Scientist: The target is the bacterial large ribosomal subunit protein uL24: MKKFKLKKKDMVLVIAGKDKGKKGEVIQLFDTTDRVLVSKINLVWKHKKPSQNEPGGREQMEAPIHVSNIMLIDPESEKPTRVKRDTLANGDRTRVSKKTGKVIL

The starting design is a 66-residue minibinder: SAEEAISRIIDRYLRIRDRIERRGERLRARAGAEDAARIERIVERLLFRLEDALWEGIVAVEEAEQ

The two are predicted to dock like this:
């Protein structure tokens, strides 16, 4: 199973679906299904049943989107970019811009 | 509108990216190691140019919106 090339707080460009062209910050990663939550992207209504001290209703929540539907925005250049994983001398995996070869933290 | 223009730019990027990647994969599958490396370098160069075009297109639309 491949590790995500994305991290929490990454800015991403949405390249597919109803939110195509929008940008957002990664909130959460689901690496087993290759999906992420992106702030204010892929909003769905969730209905809460009246069951406790709450009367119920609906609220918007981000639903997971697949990583193939987004593209990392390089925080240095502010450009969408493809990345690759690389291994540092200390054994840690890191992200490297395919275009510049620079590390993306 | 700006949203429609950006959507078209992204759709074009995706179509061309998919075409480049699939053709590159087919060519590399039949190649020896040295030729496969050369094909990969050509594919990466094309993808770099395509990424620049994507970014430049989006920026141009956003600047025109002002």
């Amino acid at each position: 199973m491949k590790k995500f090339k994305l991290k929490k707080k990454d800015m991403v460009l949405v390249i597919a679906g109803k939110d195509k062209g929008k940008k957002g910050e990664v909130i959460q990663l689901f690496d087993t299904t290759d999906r992420v939550l992106v702030s204010k992207i892929n909003l769905v209504w969730k209905h809460k049943k009246p069951s406790q001290n709450e009367p119920g209703g609906r609220e918007q929540m981000e639903a997971p989107i697949h990583v193939s539907n987004i593209m990392l925005i390089d925080p240095e250049s502010e450009k969408p970019t493809r990345v690759k994983r690389d291994t540092l001398a200390n054994g840690d995996r890191t992200r490297v811009s395919k275009k510049t070869g620079k590390v993306i933290l | 509108s700006a949203e429609e223009a950006i959507s078209r730019i992204i759709d074009r990027y995706l179509r061309i990216r998919d075409r480049i990647e699939r053709r590159g994969e087919r060519l590399r599958a039949r190649a020896g190691a040295e030729d496969a490396a050369r094909i990969e370098r050509i594919v990466e160069r094309l993808l770099f140019r395509l990424e620049d075009a994507l970014w430049e297109g989006i920026v141009a639309v956003e600047e025109a919106e002002q």

Where do they meet?

Colleague: The binder's first two helices lie against target strands and loops, where L13, I15, M71 and P80 offer nonpolar surface among the positively charged K20, K23, K79, R82, K98 and K99. All structures and outcomes here come from computation, not from experiment. Each mutant is compared with the template, meaning the best design so far.

Scientist: In the binder's second helix, F48 rests against the target's K98 and K99. Does F48N gain or lose affinity?

Colleague: It is predicted to gain a great deal, and becomes the template. N48 hydrogen-bonds to target R82 and still lies against K99, while binder E44 picks up a salt bridge to K98. A small polar side chain probably suits this charged patch better than a bulky ring.

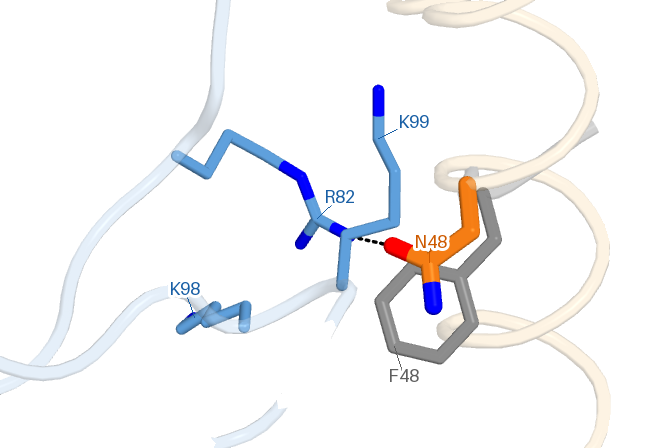
F48N near the target's R82, K98 and K99, with the old side chain gray, the new one orange and target residues blue. These views use one predicted model apiece and draw its polar contacts as dashes; the description keeps to bonds found in a majority of the models.

Scientist: In the first helix, I10 packs against target I15 and K20. Does I10R bind more tightly than the template?

Colleague: No, far less tightly in the prediction. The arginine cannot be placed reliably, so its contacts are unknown. It likely spoils a nonpolar fit while bringing positive charge close to the target's lysine.

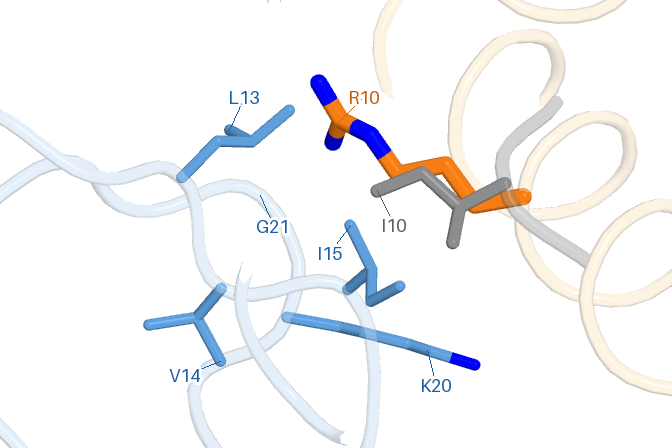
I10R with the target's L13, V14, I15, K20 and G21.

Scientist: Binder L54 only grazes target L13 and M71. Does L54F give better affinity?

Colleague: No, poorer predicted affinity. F54 does settle against target L13 and P80, but binder E51 loses its salt bridge and packing with K99, and binder W55 loses touch with E78. The rigid ring may make its contacts at its neighbors' expense.

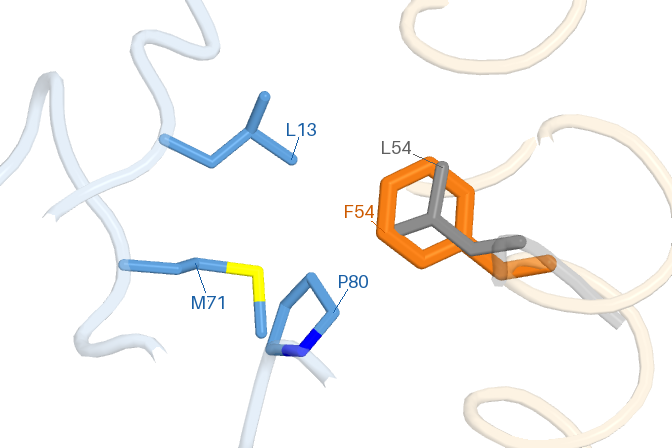
L54F with the target's L13, M71 and P80.

Scientist: R17, in the first helix, just brushes target I15. Is R17Y a gain or a loss?

Colleague: A predicted loss. The tyrosine makes only glancing contact with target R82, and binder E51 no longer packs against K99. The ring seems to find no useful surface, though these small shifts leave the cause uncertain.

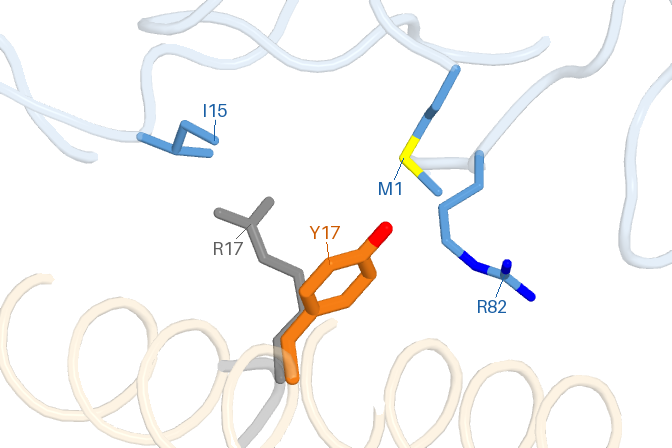
R17Y with the target's M1, I15 and R82.

Scientist: Binder I6 sits at the fringe, lightly touching target G21. Is binding tighter with I6Q?

Colleague: No, it is computed to be weaker. Glutamine touches G21 just as lightly, so the contacts don't explain the drop.

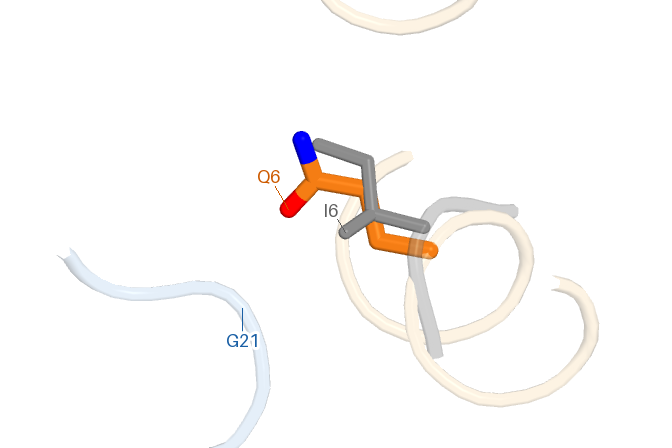
I6Q beside the target's G21.

Scientist: Late in the second helix, E62 forms a salt bridge with target K23. Does E62N improve affinity?

Colleague: No, modelled affinity is poorer. N62 has no lasting contact with the target, and binder W55 comes away from E78. A shorter, neutral side chain presumably cannot replace the charge pairing with K23.

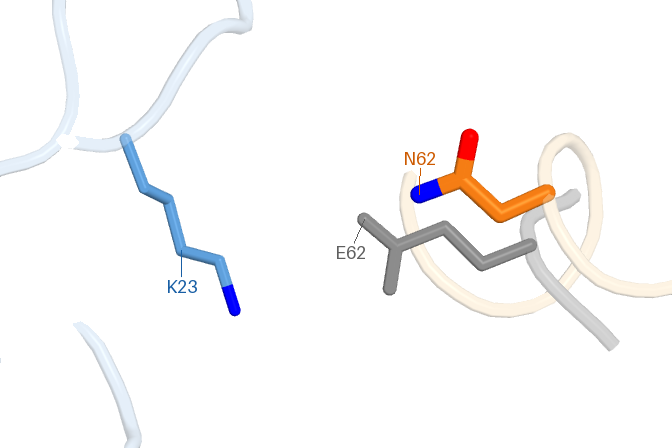
E62N beside the target's K23.

Scientist: Binder E44 makes salt bridges to target R82 and K98. Does E44L gain or lose affinity?

Colleague: It is expected to lose affinity. Leucine only skims those residues, and binder E51 stops packing against M71. That suggests this spot between positive side chains needs a negative charge.

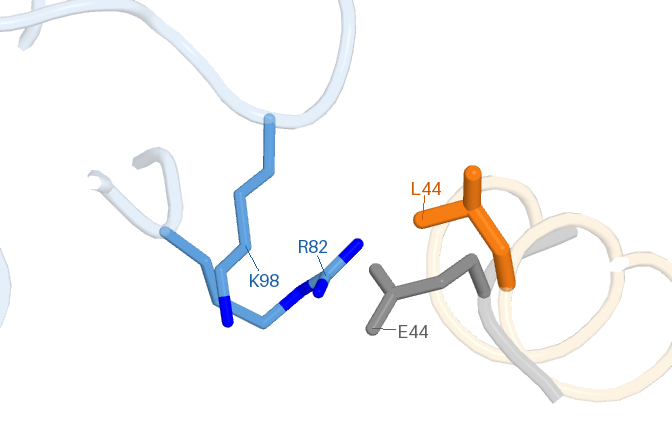
E44L with the target's R82 and K98.

Scientist: Binder N48 hydrogen-bonds to target R82 and leans on K99, while binder E63 has no stable target contact. Does N48D/E63R bind more tightly?

Colleague: No, less tightly by prediction. D48 forms a salt bridge with R82 and a backbone hydrogen bond with K99, and R63 stays out of contact. Those bonds look favorable, so they don't account for the result. The aspartate might crowd nearby binder acids, or the arginine might add unwelcome positive charge, but the two mutations can't be judged separately.

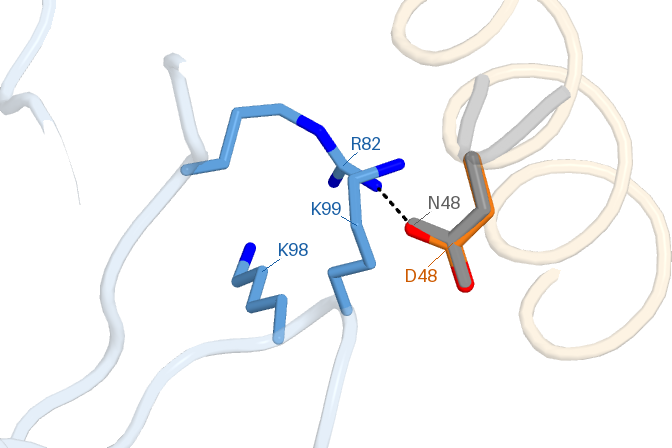
N48D with the target's R82, K98 and K99.

Scientist: The template still has E44 bridging target R82 and K98. Does E44D give better affinity?

Colleague: Yes, better predicted affinity, so this mutant becomes the template. D44 keeps the salt bridges and adds a backbone hydrogen bond with R82, while binder N48 now hydrogen-bonds to the backbone of K98. Keeping the charge on a shorter side chain may let this region fit more closely.

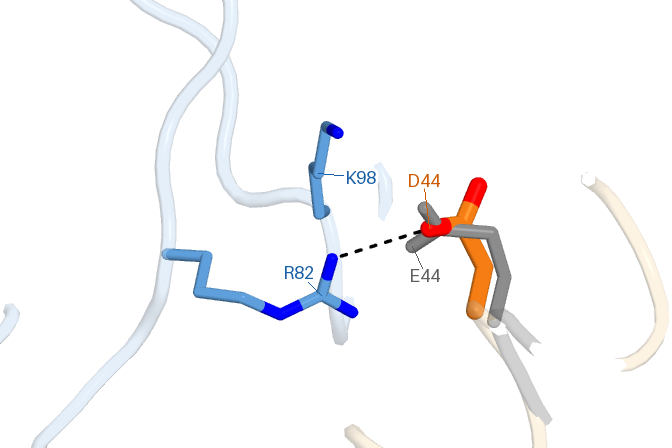
E44D with the target's R82 and K98.

Scientist: A37, in the second helix, has no regular contact with the target. Does A37E gain or lose affinity?

Colleague: Neither; predicted affinity is about conserved, and the template stays. E37 finds no partner, so it is probably too distant to matter. Binder W55 loses its contact with target E78, at no apparent cost.

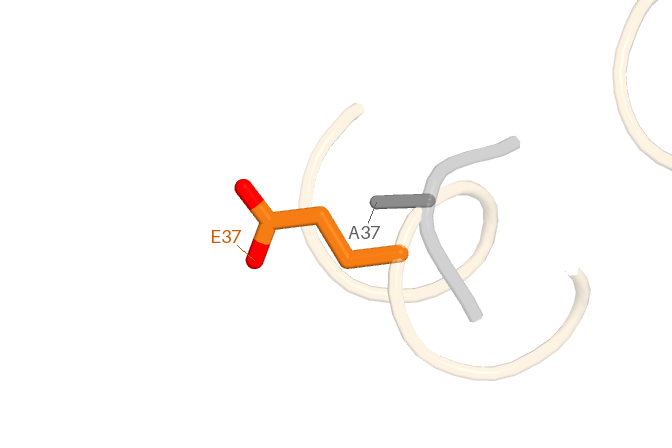
A37E, with no target residue near enough to draw.

Scientist: Binder Y13 lies against target M71, and binder L54 grazes target L13 and M71. Does Y13F/L54M bind more tightly?

Colleague: Yes, more tightly in the model, and both mutations enter the template. F13 still packs against M71, M54 lightly touches target L13, M71 and P80, and binder W55 now rests on L13 too. Binder E51 gives up packing with K99, as W55 does with E78. Dropping the hydroxyl may suit the nonpolar patch, and flexible methionine may fit where phenylalanine was awkward, but neither can take the credit alone.

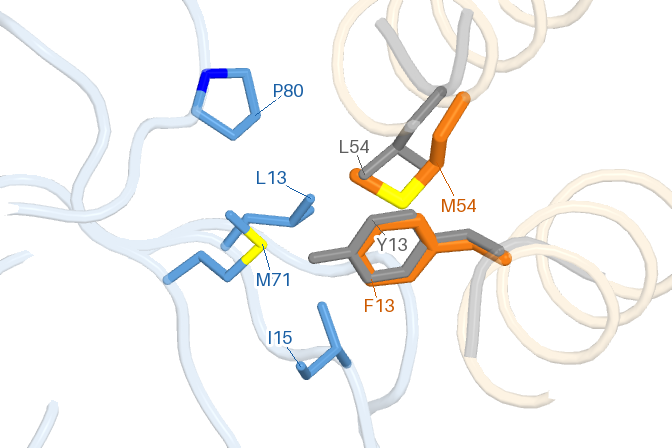
Y13F/L54M with the target's L13, I15, M71 and P80.

Scientist: Neither A37 nor R45, both in the second helix, keeps contact with the target. Does A37E/R45E improve affinity?

Colleague: No, computed affinity is about equal, so neither is kept. Both glutamates remain unpaired with the target. Extra negative charge apparently does little without a partner, even facing such a positive protein.

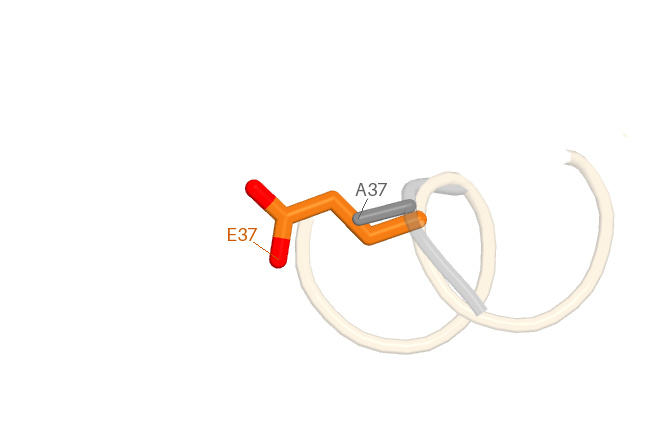
A37E, with no target residue within drawing range.

Scientist: E65, by the binder's C-terminus, is also off the interface. Is E65A a gain or a loss?

Colleague: Neither, according to the prediction. The alanine is out of contact too, which probably explains the flat result, although binder L14 loses its packing against target I15.

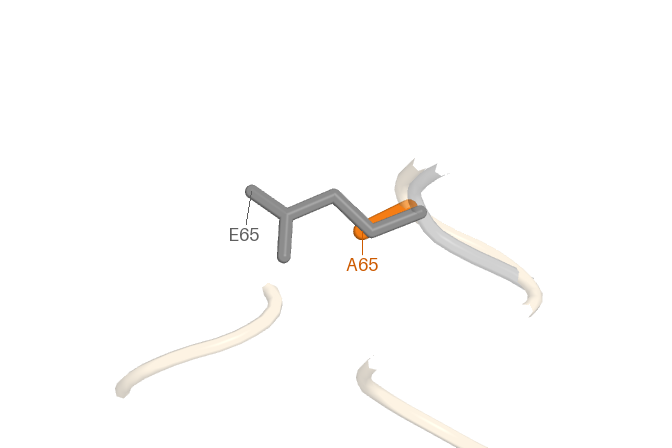
E65A, with no target residue close enough to show.

Scientist: Binder A33, early in the second helix, makes no steady contact. Is binding tighter with A33R?

Colleague: No, it is expected to be about as tight. R33 doesn't engage the target either, so a positive charge seems tolerable this far away.

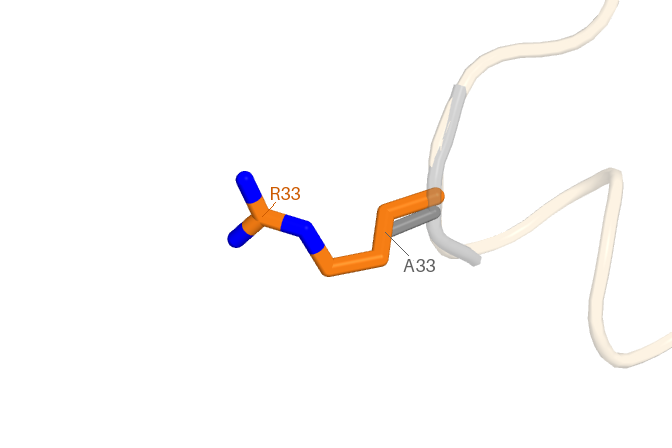
A33R, with no target residue near enough to include.

Scientist: Binder R41 is about a helical turn before D44 and has no lasting target contact. Does R41D give better affinity?

Colleague: No, roughly equal predicted affinity. The aspartate forms no stable contact either, so the charge reversal probably falls outside the working interface.

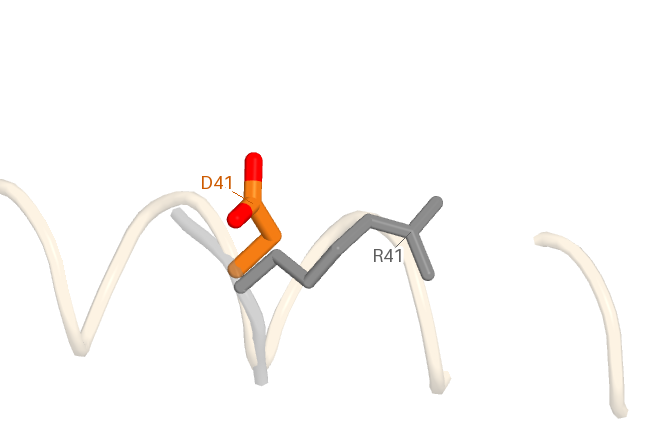
R41D, with no target residue in drawing range.

Scientist: Binder E56 follows W55 but, like A37, has no consistent target contact. Does A37E/E56D gain or lose affinity?

Colleague: Neither; modelled affinity holds about level. Both new residues stay clear of the target. Shortening an acid coincided with a gain at position 44, but there it had partners to bind.

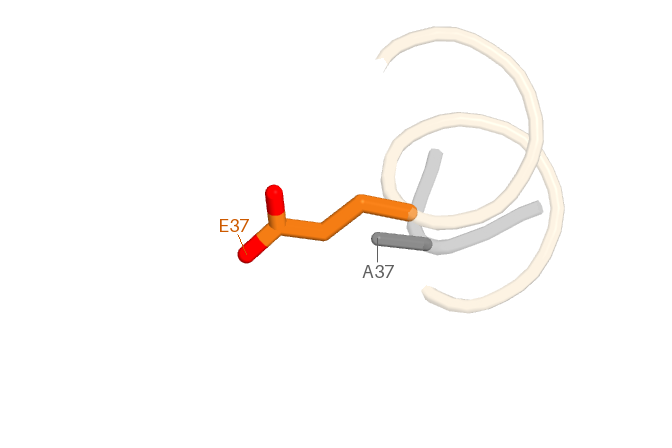
A37E, shown without target residues because none is close.

Scientist: A5 in the first helix and R41 in the second both lie outside the interface. Does A5E/R41D bind more tightly?

Colleague: No, just as tightly, as far as the prediction can tell. Neither acid pairs with the target, which likely explains why, and the template is unchanged.

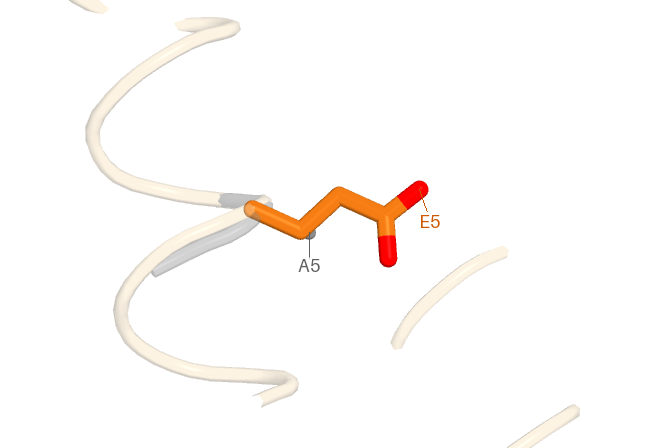
A5E, with no target residue near enough to appear.

Scientist: Which design comes out best overall?

Colleague: The one carrying Y13F/E44D/F48N/L54M. It is predicted to bind far better than the starting design, with a confidently modelled interface. Its sequence is: SAEEAISRIIDRFLRIRDRIERRGERLRARAGAEDAARIERIVDRLLNRLEDAMWEGIVAVEEAEQ

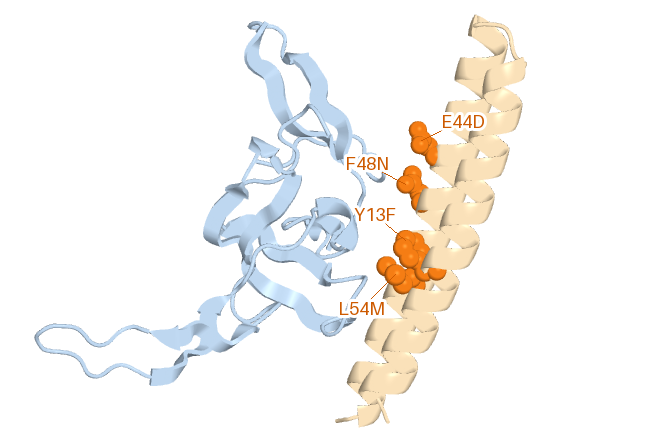
The final complex, with the target pale blue, the binder pale orange and the side chains that differ from the start as orange spheres.

Scientist: So what does this target want from a binder?

Colleague: The predictions favor well-placed acidic and polar side chains around a nonpolar patch. At the target's R82, K98 and K99, they favor a short acid at binder position 44 and asparagine at 48. Binder E51 adds salt bridges to R82 and K99, D52 pairs with K99, and L47 packs against R82. Elsewhere, binder E62 pairs with target K23, and binder S7 and D11 hold target K20.

For the nonpolar contacts, the model places binder I10 and L14 against target I15, binder F13 against target M71, and binder W55 across target L13, K23, K79 and P80. F13 and M54 are favored as a pair. Positions 7, 11, 14, 47, 51, 52 and 55 are never varied, so their roles rest on modelled contacts alone.

The predictions argue most strongly against arginine at binder position 10 and phenylalanine at 48. They also disfavor removing the acids at 44 or 62, phenylalanine at 54, tyrosine at 17, glutamine at 6 and the N48D/E63R combination. Adding negative charge away from the interface brings no clear predicted benefit, so an acid is best placed where it can reach a target lysine or arginine.